Interviewer: The target is a NUDIX hydrolase: MCCVGAVILSEGRLLLVKRANEPHRGSWSIPGGRLISGESWQAAVEREVLEETGLTATCGPLLGWVNRKIGNDLYIIADFSVTVAYPEAATAGDDATELGFFLPSQISEIDLSPGLAPFLQEHGFVGA

The starting minibinder is: QQVVEEEGGEYYTYYRPKDAEKGVKSFAKFEPSPEEKKEFRRIFTEQLKKTTDPGAKRMLRLHLGFLQ

Predicted complex (target, then binder):
Amino acid sequence: MCCVGAVILSEGRLLLVKRANEPHRGSWSIPGGRLISGESWQAAVEREVLEETGLTATCGPLLGWVNRKIGNDLYIIADFSVTVAYPEAATAGDDATELGFFLPSQISEIDLSPGLAPFLQEHGFVGA
Amino acid sequence: QQVVEEEGGEYYTYYRPKDAEKGVKSFAKFEPSPEEKKEFRRIFTEQLKKTTDPGAKRMLRLHLGFLQ
Repeated sequence: MCCVGAVILSEGRLLLVKRANEPHRGSWSIPGGRLISGESWQAAVEREVLEETGLTATCGPLLGWVNRKIGNDLYIIADFSVTVAYPEAATAGDDATELGFFLPSQISEIDLSPGLAPFLQEHGFVGA
Repeated sequence: QQVVEEEGGEYYTYYRPKDAEKGVKSFAKFEPSPEEKKEFRRIFTEQLKKTTDPGAKRMLRLHLGFLQ
């Protein structure tokens, strides 16, 4: 499985979406999802952000790459720095029940998707 | 720095583009099945043609090397 994720910061707050679907329904994650056949990573990032938040995004550089194994399935997730012009227009899409912009101190206290907290710490998006 | 967690058959390995330049420990526990190797080779080859980001290109080339 090949997926992308979007790290979106606005005024020092990280945009997270609450998962509507399994696995980990109800946990918070960065916007993202699976590639569509023939789609570039940049196009996938921008599409997933639009679908999940309603925001028009500009995909920036790759921040990191996550290998995740769930049962017998290996997932590869490319996470990009992403900017949005009008973050206040965000509205949770079909694949998310909620969205929010979180300060680093708030992130440590919410239920994040597995593996997300170490990634955010590695890139300095949360406190030590 | 890379994080590896194991919980109920789950684990995570994190890589940065600069880690790819060194090649050391960047692929700990990256053990795709033969079918996954075939799928990843196809996808990464396609993405290498499409991405303009230098960091993404380095990561793709590194992983393609491991899938040989």

Designer: Every structure and effect here comes from computational prediction, with nothing measured in a lab.

Interviewer: What happens with methionine in place of Glu36, arginine in place of Glu39 and tyrosine in place of Phe44, in the binder's second helix?

Designer: A large predicted loss, with no reliable pose. Glu36 originally hydrogen-bonds to target Leu74's backbone, Glu39 has no steady partner, and Phe44 rests against target Cys2, Trp65 and Ile76. A hydroxyl may suit that greasy patch poorly, but no substitution is isolated.

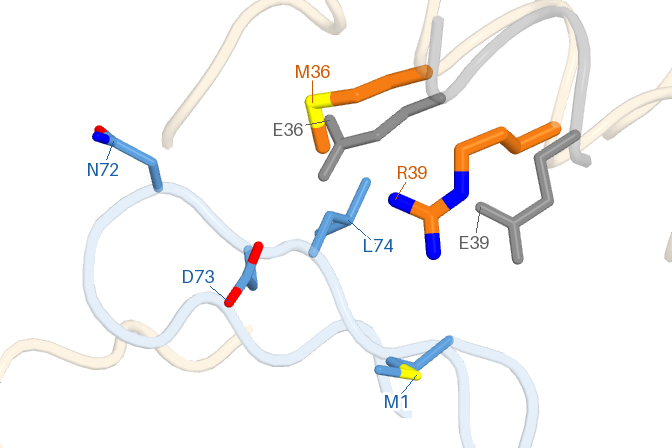
Substitutions Met36 and Arg39 on the parent's pose near target Asp73 and Leu74, with old side chains gray, new ones orange and target residues blue. In every panel, a dashed line is a polar contact in that particular model; the description keeps to bonds found in a majority of the models.

Interviewer: And isoleucine in place of Tyr12, in the second strand?

Designer: It is predicted to bind more tightly and becomes the parent sequence. Isoleucine gives up hydrogen bonds to target Arg68 and Pro114 but still touches both, while binder Phe27 gains target Leu74 and Ile76. A beta-branched residue may steady this strand, which pairs with the target's.

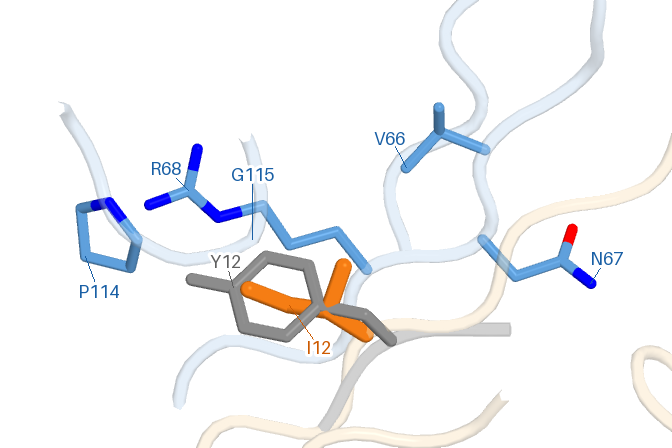
Isoleucine in place of Tyr12, beside target Arg68 and Pro114.

Interviewer: Aspartate in place of Glu5, alanine in place of Gly8 and glutamine in place of Leu60?

Designer: Predicted affinity decreases sharply, and the placement becomes uncertain. In the parent, Glu5 touches target Pro114, loop residue Gly8 has no steady contact, and third-helix Leu60 meets target Trp41 and Trp65. A polar amide beside those rings is one plausible cause.

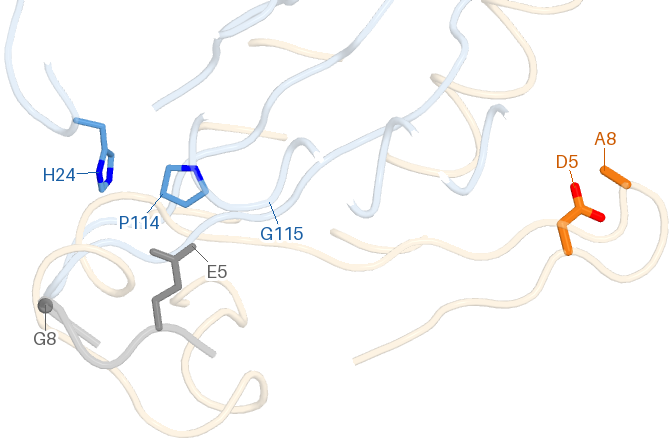
Substitutions Asp5 and Ala8 on the parent's pose, near target His24 and Pro114.

Interviewer: What about valine in place of Tyr15, glutamate in place of Arg16 and tyrosine in place of Phe27?

Designer: That design is predicted to bind worse. Positions 15 and 27 keep their partners, but 16 trades contact with target His123 for a negative charge near target Glu122, suggesting repulsion.

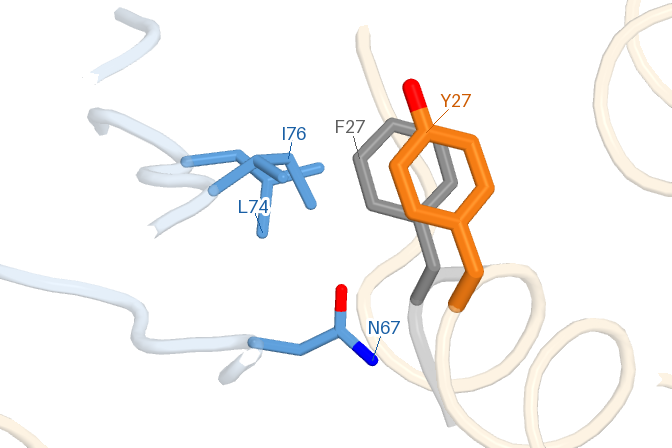
Tyrosine in place of Phe27, beside target Leu74 and Ile76.

Interviewer: Leucine in place of Ile43, tryptophan in place of Phe44 and histidine in place of Glu46?

Designer: A large predicted loss. These second-helix positions keep their contacts, so the cause is unclear, though binder Ile12 leaves target Pro114 and binder Pro32 leaves target Leu74.

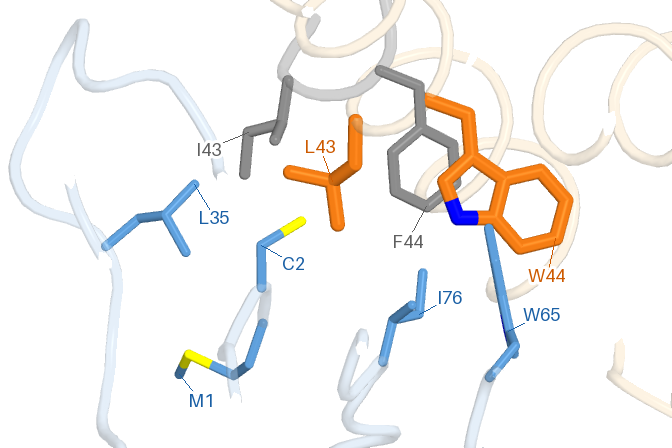
Substitutions Trp44 and Leu43, near target Cys2, Trp65 and Ile76.

Interviewer: Phenylalanine in place of both Tyr15 and Leu60, with serine in place of Ala56?

Designer: It is predicted to bind far more weakly, without a dependable pose. The parent's Tyr15 pairs with target Trp65's backbone, Ala56 meets target Leu62, and Leu60 meets the target tryptophans. Added bulk or polarity may disturb that fit.

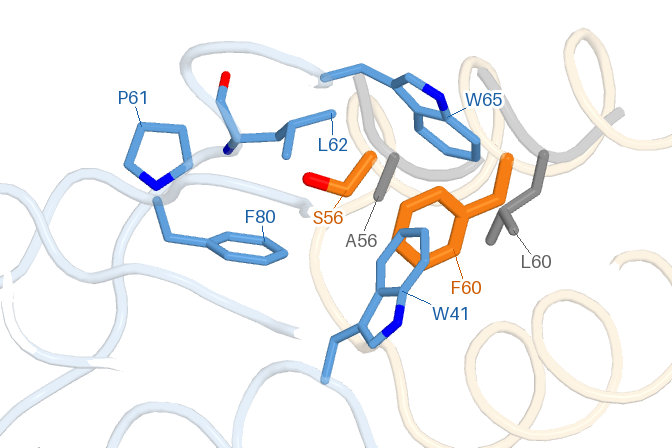
Substitutions Phe60 and Ser56 on the parent's pose, near target Trp41, Leu62 and Trp65.

Interviewer: Lysine in place of Glu46, tyrosine in place of Asp53 and aspartate in place of Met59?

Designer: Predicted affinity decreases greatly, and no convincing complex forms. Glu46 only grazes the target, but Asp53 hydrogen-bonds to target Leu62's backbone and Met59 covers target Leu62 and Trp65. Losing that bond or burying a charge could be responsible.

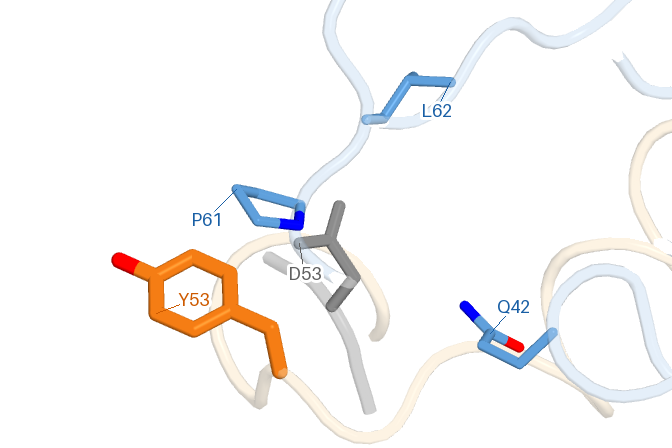
Tyrosine in place of Asp53 on the parent's pose, near target Pro61 and Leu62.

Interviewer: How about glycine in place of Tyr15, leucine in place of Phe30 and phenylalanine in place of His63?

Designer: A predicted gain, and all three enter the parent sequence. Gly15 keeps the backbone pairing, and first-helix Leu30 still meets target Asn67 and Leu74. Histidine touched only target Trp65, whereas Phe63 also reaches target Ile76. That hydrophobic coverage may help, though the credit cannot be divided here.

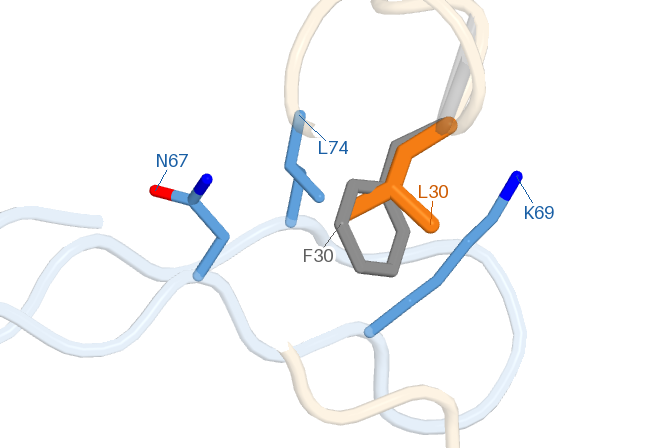
Leucine in place of Phe30, beside target Asn67, Lys69 and Leu74.

Interviewer: Proline in place of Gln1, aspartate in place of Glu10 and alanine in place of Thr13?

Designer: This design is predicted to bind more weakly. Position 1 stays uninvolved, but the second strand appears to slip: Asp10 lacks glutamate's salt bridge to target Arg68 and takes over position 13's backbone pairing with target Asn67.

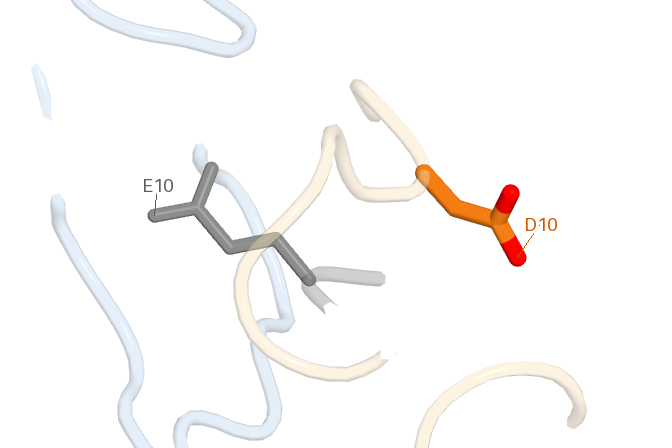
Aspartate in place of Glu10, with the old binder laid onto the new pose and no target residue close enough to draw.

Interviewer: And aspartate in place of Glu10 alone?

Designer: A predicted loss. The salt bridge to target Arg68 and contact with target Ile70 both survive the shortening, so the contacts don't explain it.

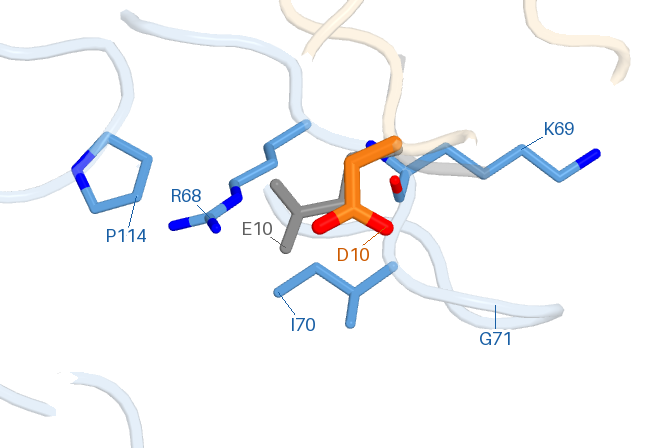
Aspartate in place of Glu10, near target Arg68 and Ile70.

Interviewer: Aspartate in place of Glu10 and alanine in place of Thr13, now with glutamine in place of Glu36?

Designer: Predicted affinity decreases. Asp10 loses the salt bridge, and Ala13 keeps the backbone pairing but lacks threonine's side-chain hydrogen bond to target Asn67; either may matter. Gln36 moves its hydrogen bond from target Leu74's backbone to target Asn72's.

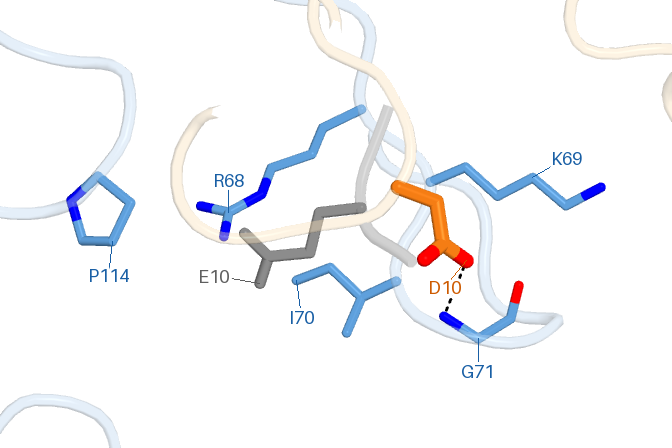
Aspartate in place of Glu10, near target Arg68 and Lys69.

Interviewer: What does alanine in place of Thr13 do by itself?

Designer: It is predicted to bind worse. Both kinds of bond to target Asn67 vanish, as does binder Tyr11's pairing with target Lys69. Threonine's hydroxyl and strand preference probably help align the strands.

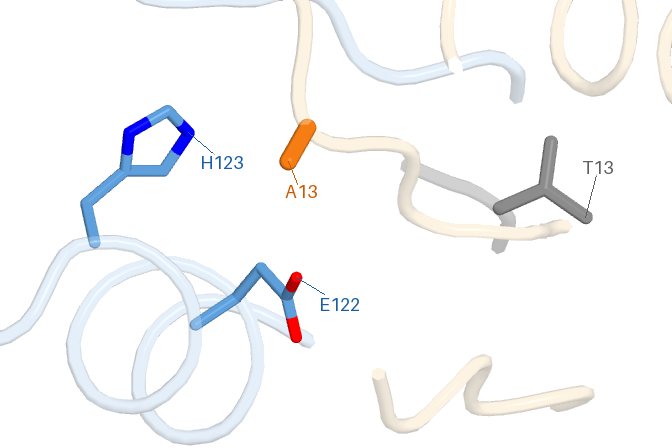
Alanine in place of Thr13, with the old binder laid onto the new pose, near target Glu122 and His123.

Interviewer: Tryptophan in place of Glu5, glutamine in place of Glu36 and valine in place of the binder's Leu62?

Designer: Predicted affinity increases, making this the parent sequence. First-strand Trp5 lies against target Pro114, where glutamate no longer had steady contact. Gln36 again bonds to target Asn72, and position 62 stays off the interface. Aromatic rings stack well on proline, a possible explanation that this design doesn't isolate.

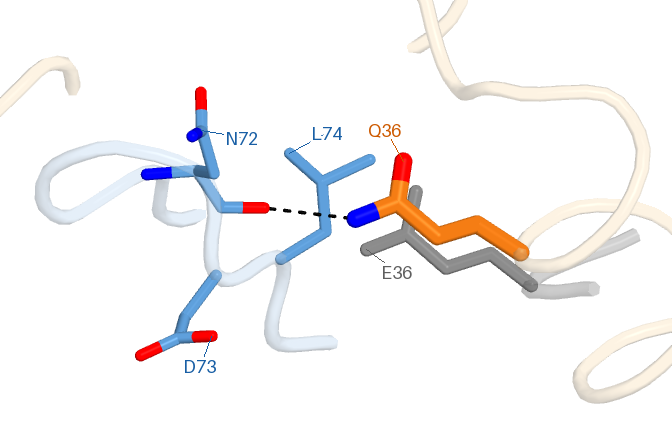
Glutamine in place of Glu36, beside target Asn72, Asp73 and Leu74.

Interviewer: Lysine in place of Pro17, methionine in place of Gln36 and glutamate in place of Lys50?

Designer: A large predicted loss. Loop position 17 lets go of target Leu62 and Leu63, while 36 and 50 lose hydrogen bonds to the backbones of target Asn72 and Gly38. Neither methionine nor glutamate has a side-chain donor, which may contribute.

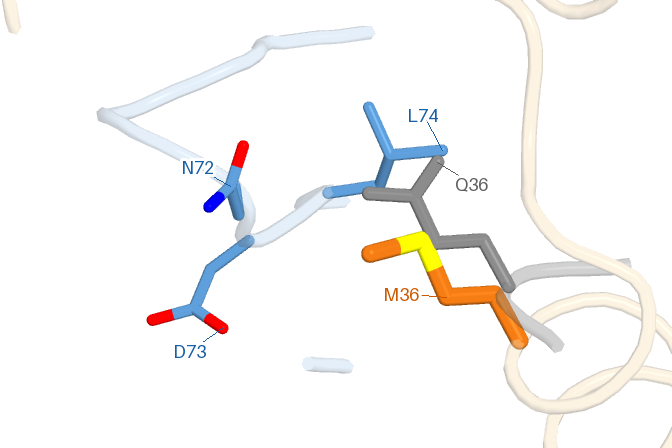
Methionine in place of Gln36, near target Asn72 and Leu74.

Interviewer: Just leucine in place of Phe63?

Designer: It is predicted to bind more weakly. Leucine keeps target Ile76 but misses target Trp65, suggesting that the larger ring is useful for spanning both.

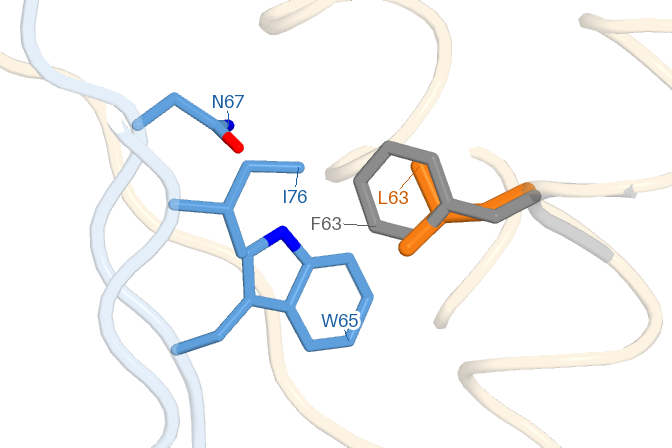
Leucine in place of Phe63, near target Trp65 and Ile76.

Interviewer: Valine in place of Gln2, glutamate in place of Trp5 and tyrosine in place of Gly15?

Designer: Predicted affinity decreases. Position 2 remains uninvolved, and Glu5 loses target Pro114. Tyr15 adds packing against target Trp65, yet binder Tyr11 and Thr13 lose hydrogen bonds to the target strand. Either the missing tryptophan or crowding at 15 might explain it.

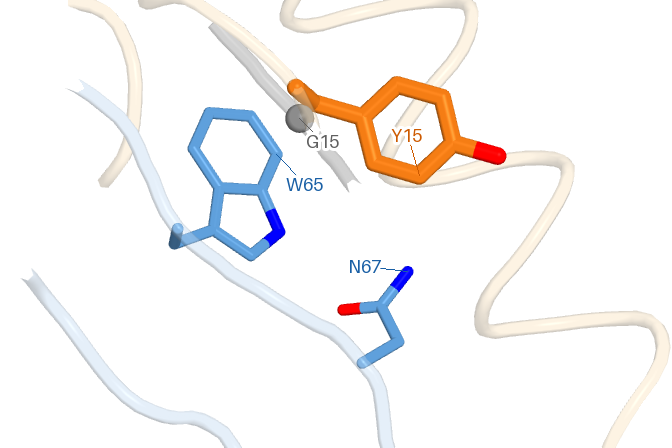
Tyrosine in place of Gly15, beside target Trp65 and Asn67.

Interviewer: Isoleucine in place of Val3, methionine in place of Gly15 and tryptophan in place of Ser26?

Designer: That design is predicted to bind much worse. Met15 adds packing against target Trp65, but position 3 leaves target Pro118 and first-helix position 26 loses its hydrogen bond to target Asn67. The extra bulk may fit poorly.

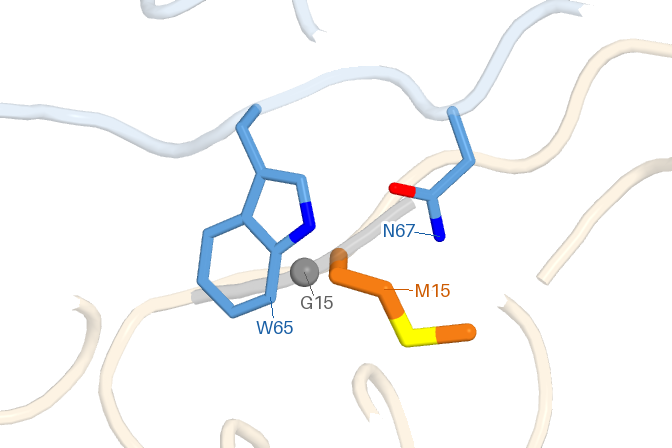
Methionine in place of Gly15, beside target Trp65 and Asn67.

Interviewer: What about arginine in place of Lys50?

Designer: Predicted affinity is essentially unchanged, so the parent sequence keeps lysine. Both side chains touch target Ser40 and hydrogen-bond to target Gly38's backbone, so either long donor seems adequate.

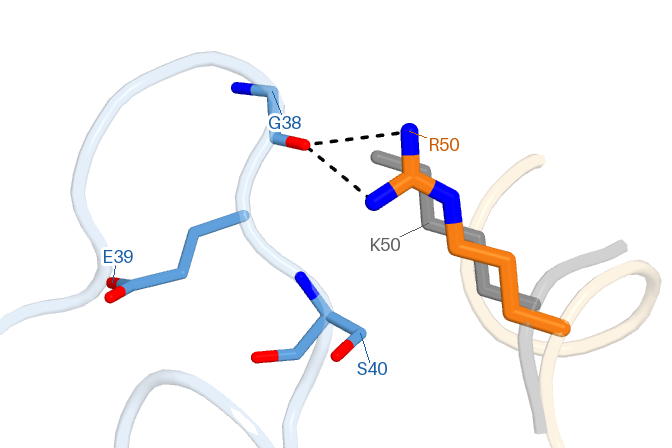
Arginine in place of Lys50, beside target Gly38 and Ser40.

Interviewer: Arginine in place of Phe40, glycine in place of Lys50 and tyrosine in place of Phe63?

Designer: A large predicted loss, with no trustworthy pose. Phe40 normally nestles among target Met1, Leu74, Tyr75 and Ile76, where a charge is probably unwelcome. Glycine also removes lysine's donor, and tyrosine adds a hydroxyl to the ring facing target Trp65, so the blame is uncertain.

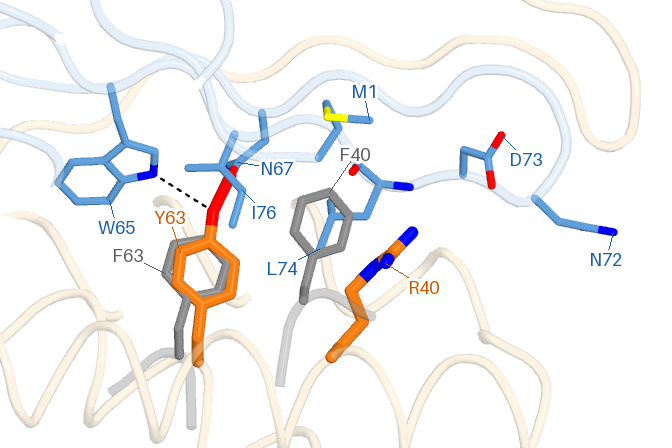
Substitutions Arg40 and Tyr63 on the parent's pose, near target Trp65, Leu74 and Ile76.

Interviewer: Which design comes out best overall?

Designer: The one carrying Trp5, Ile12, Gly15, Leu30, Gln36, Val62 and Phe63, predicted to bind far better than the start, with a confidently modelled interface: QQVVWEEGGEYITYGRPKDAEKGVKSFAKLEPSPEQKKEFRRIFTEQLKKTTDPGAKRMLRVFLGFLQ

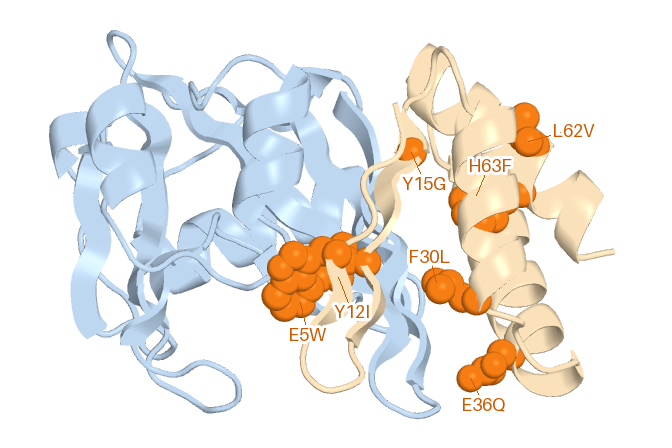
The final complex, with the target pale blue, the binder pale orange and substituted side chains as orange spheres.

Interviewer: So what does this target want from a binder?

Designer: The predictions favor a binder strand paired with target Trp65, Asn67 and Lys69. Single substitutions support glutamate at 10 facing target Arg68, branched isoleucine at 12, and threonine at 13 bonding to target Asn67. They also support aromatic Phe63 across target Trp65 and Ile76.

Less directly, grouped substitutions favor hydrophobic binder residues at 40, 44, 59 and 60, tryptophan at 5, glycine at 15, proline at 17, and hydrogen-bonding side chains at 26, 36, 50 and 53. The predictions discourage shortening 10 or 13 and, more tentatively, placing an acid near target Glu122 or polar groups against the target's Trp41, Trp65 and Ile76.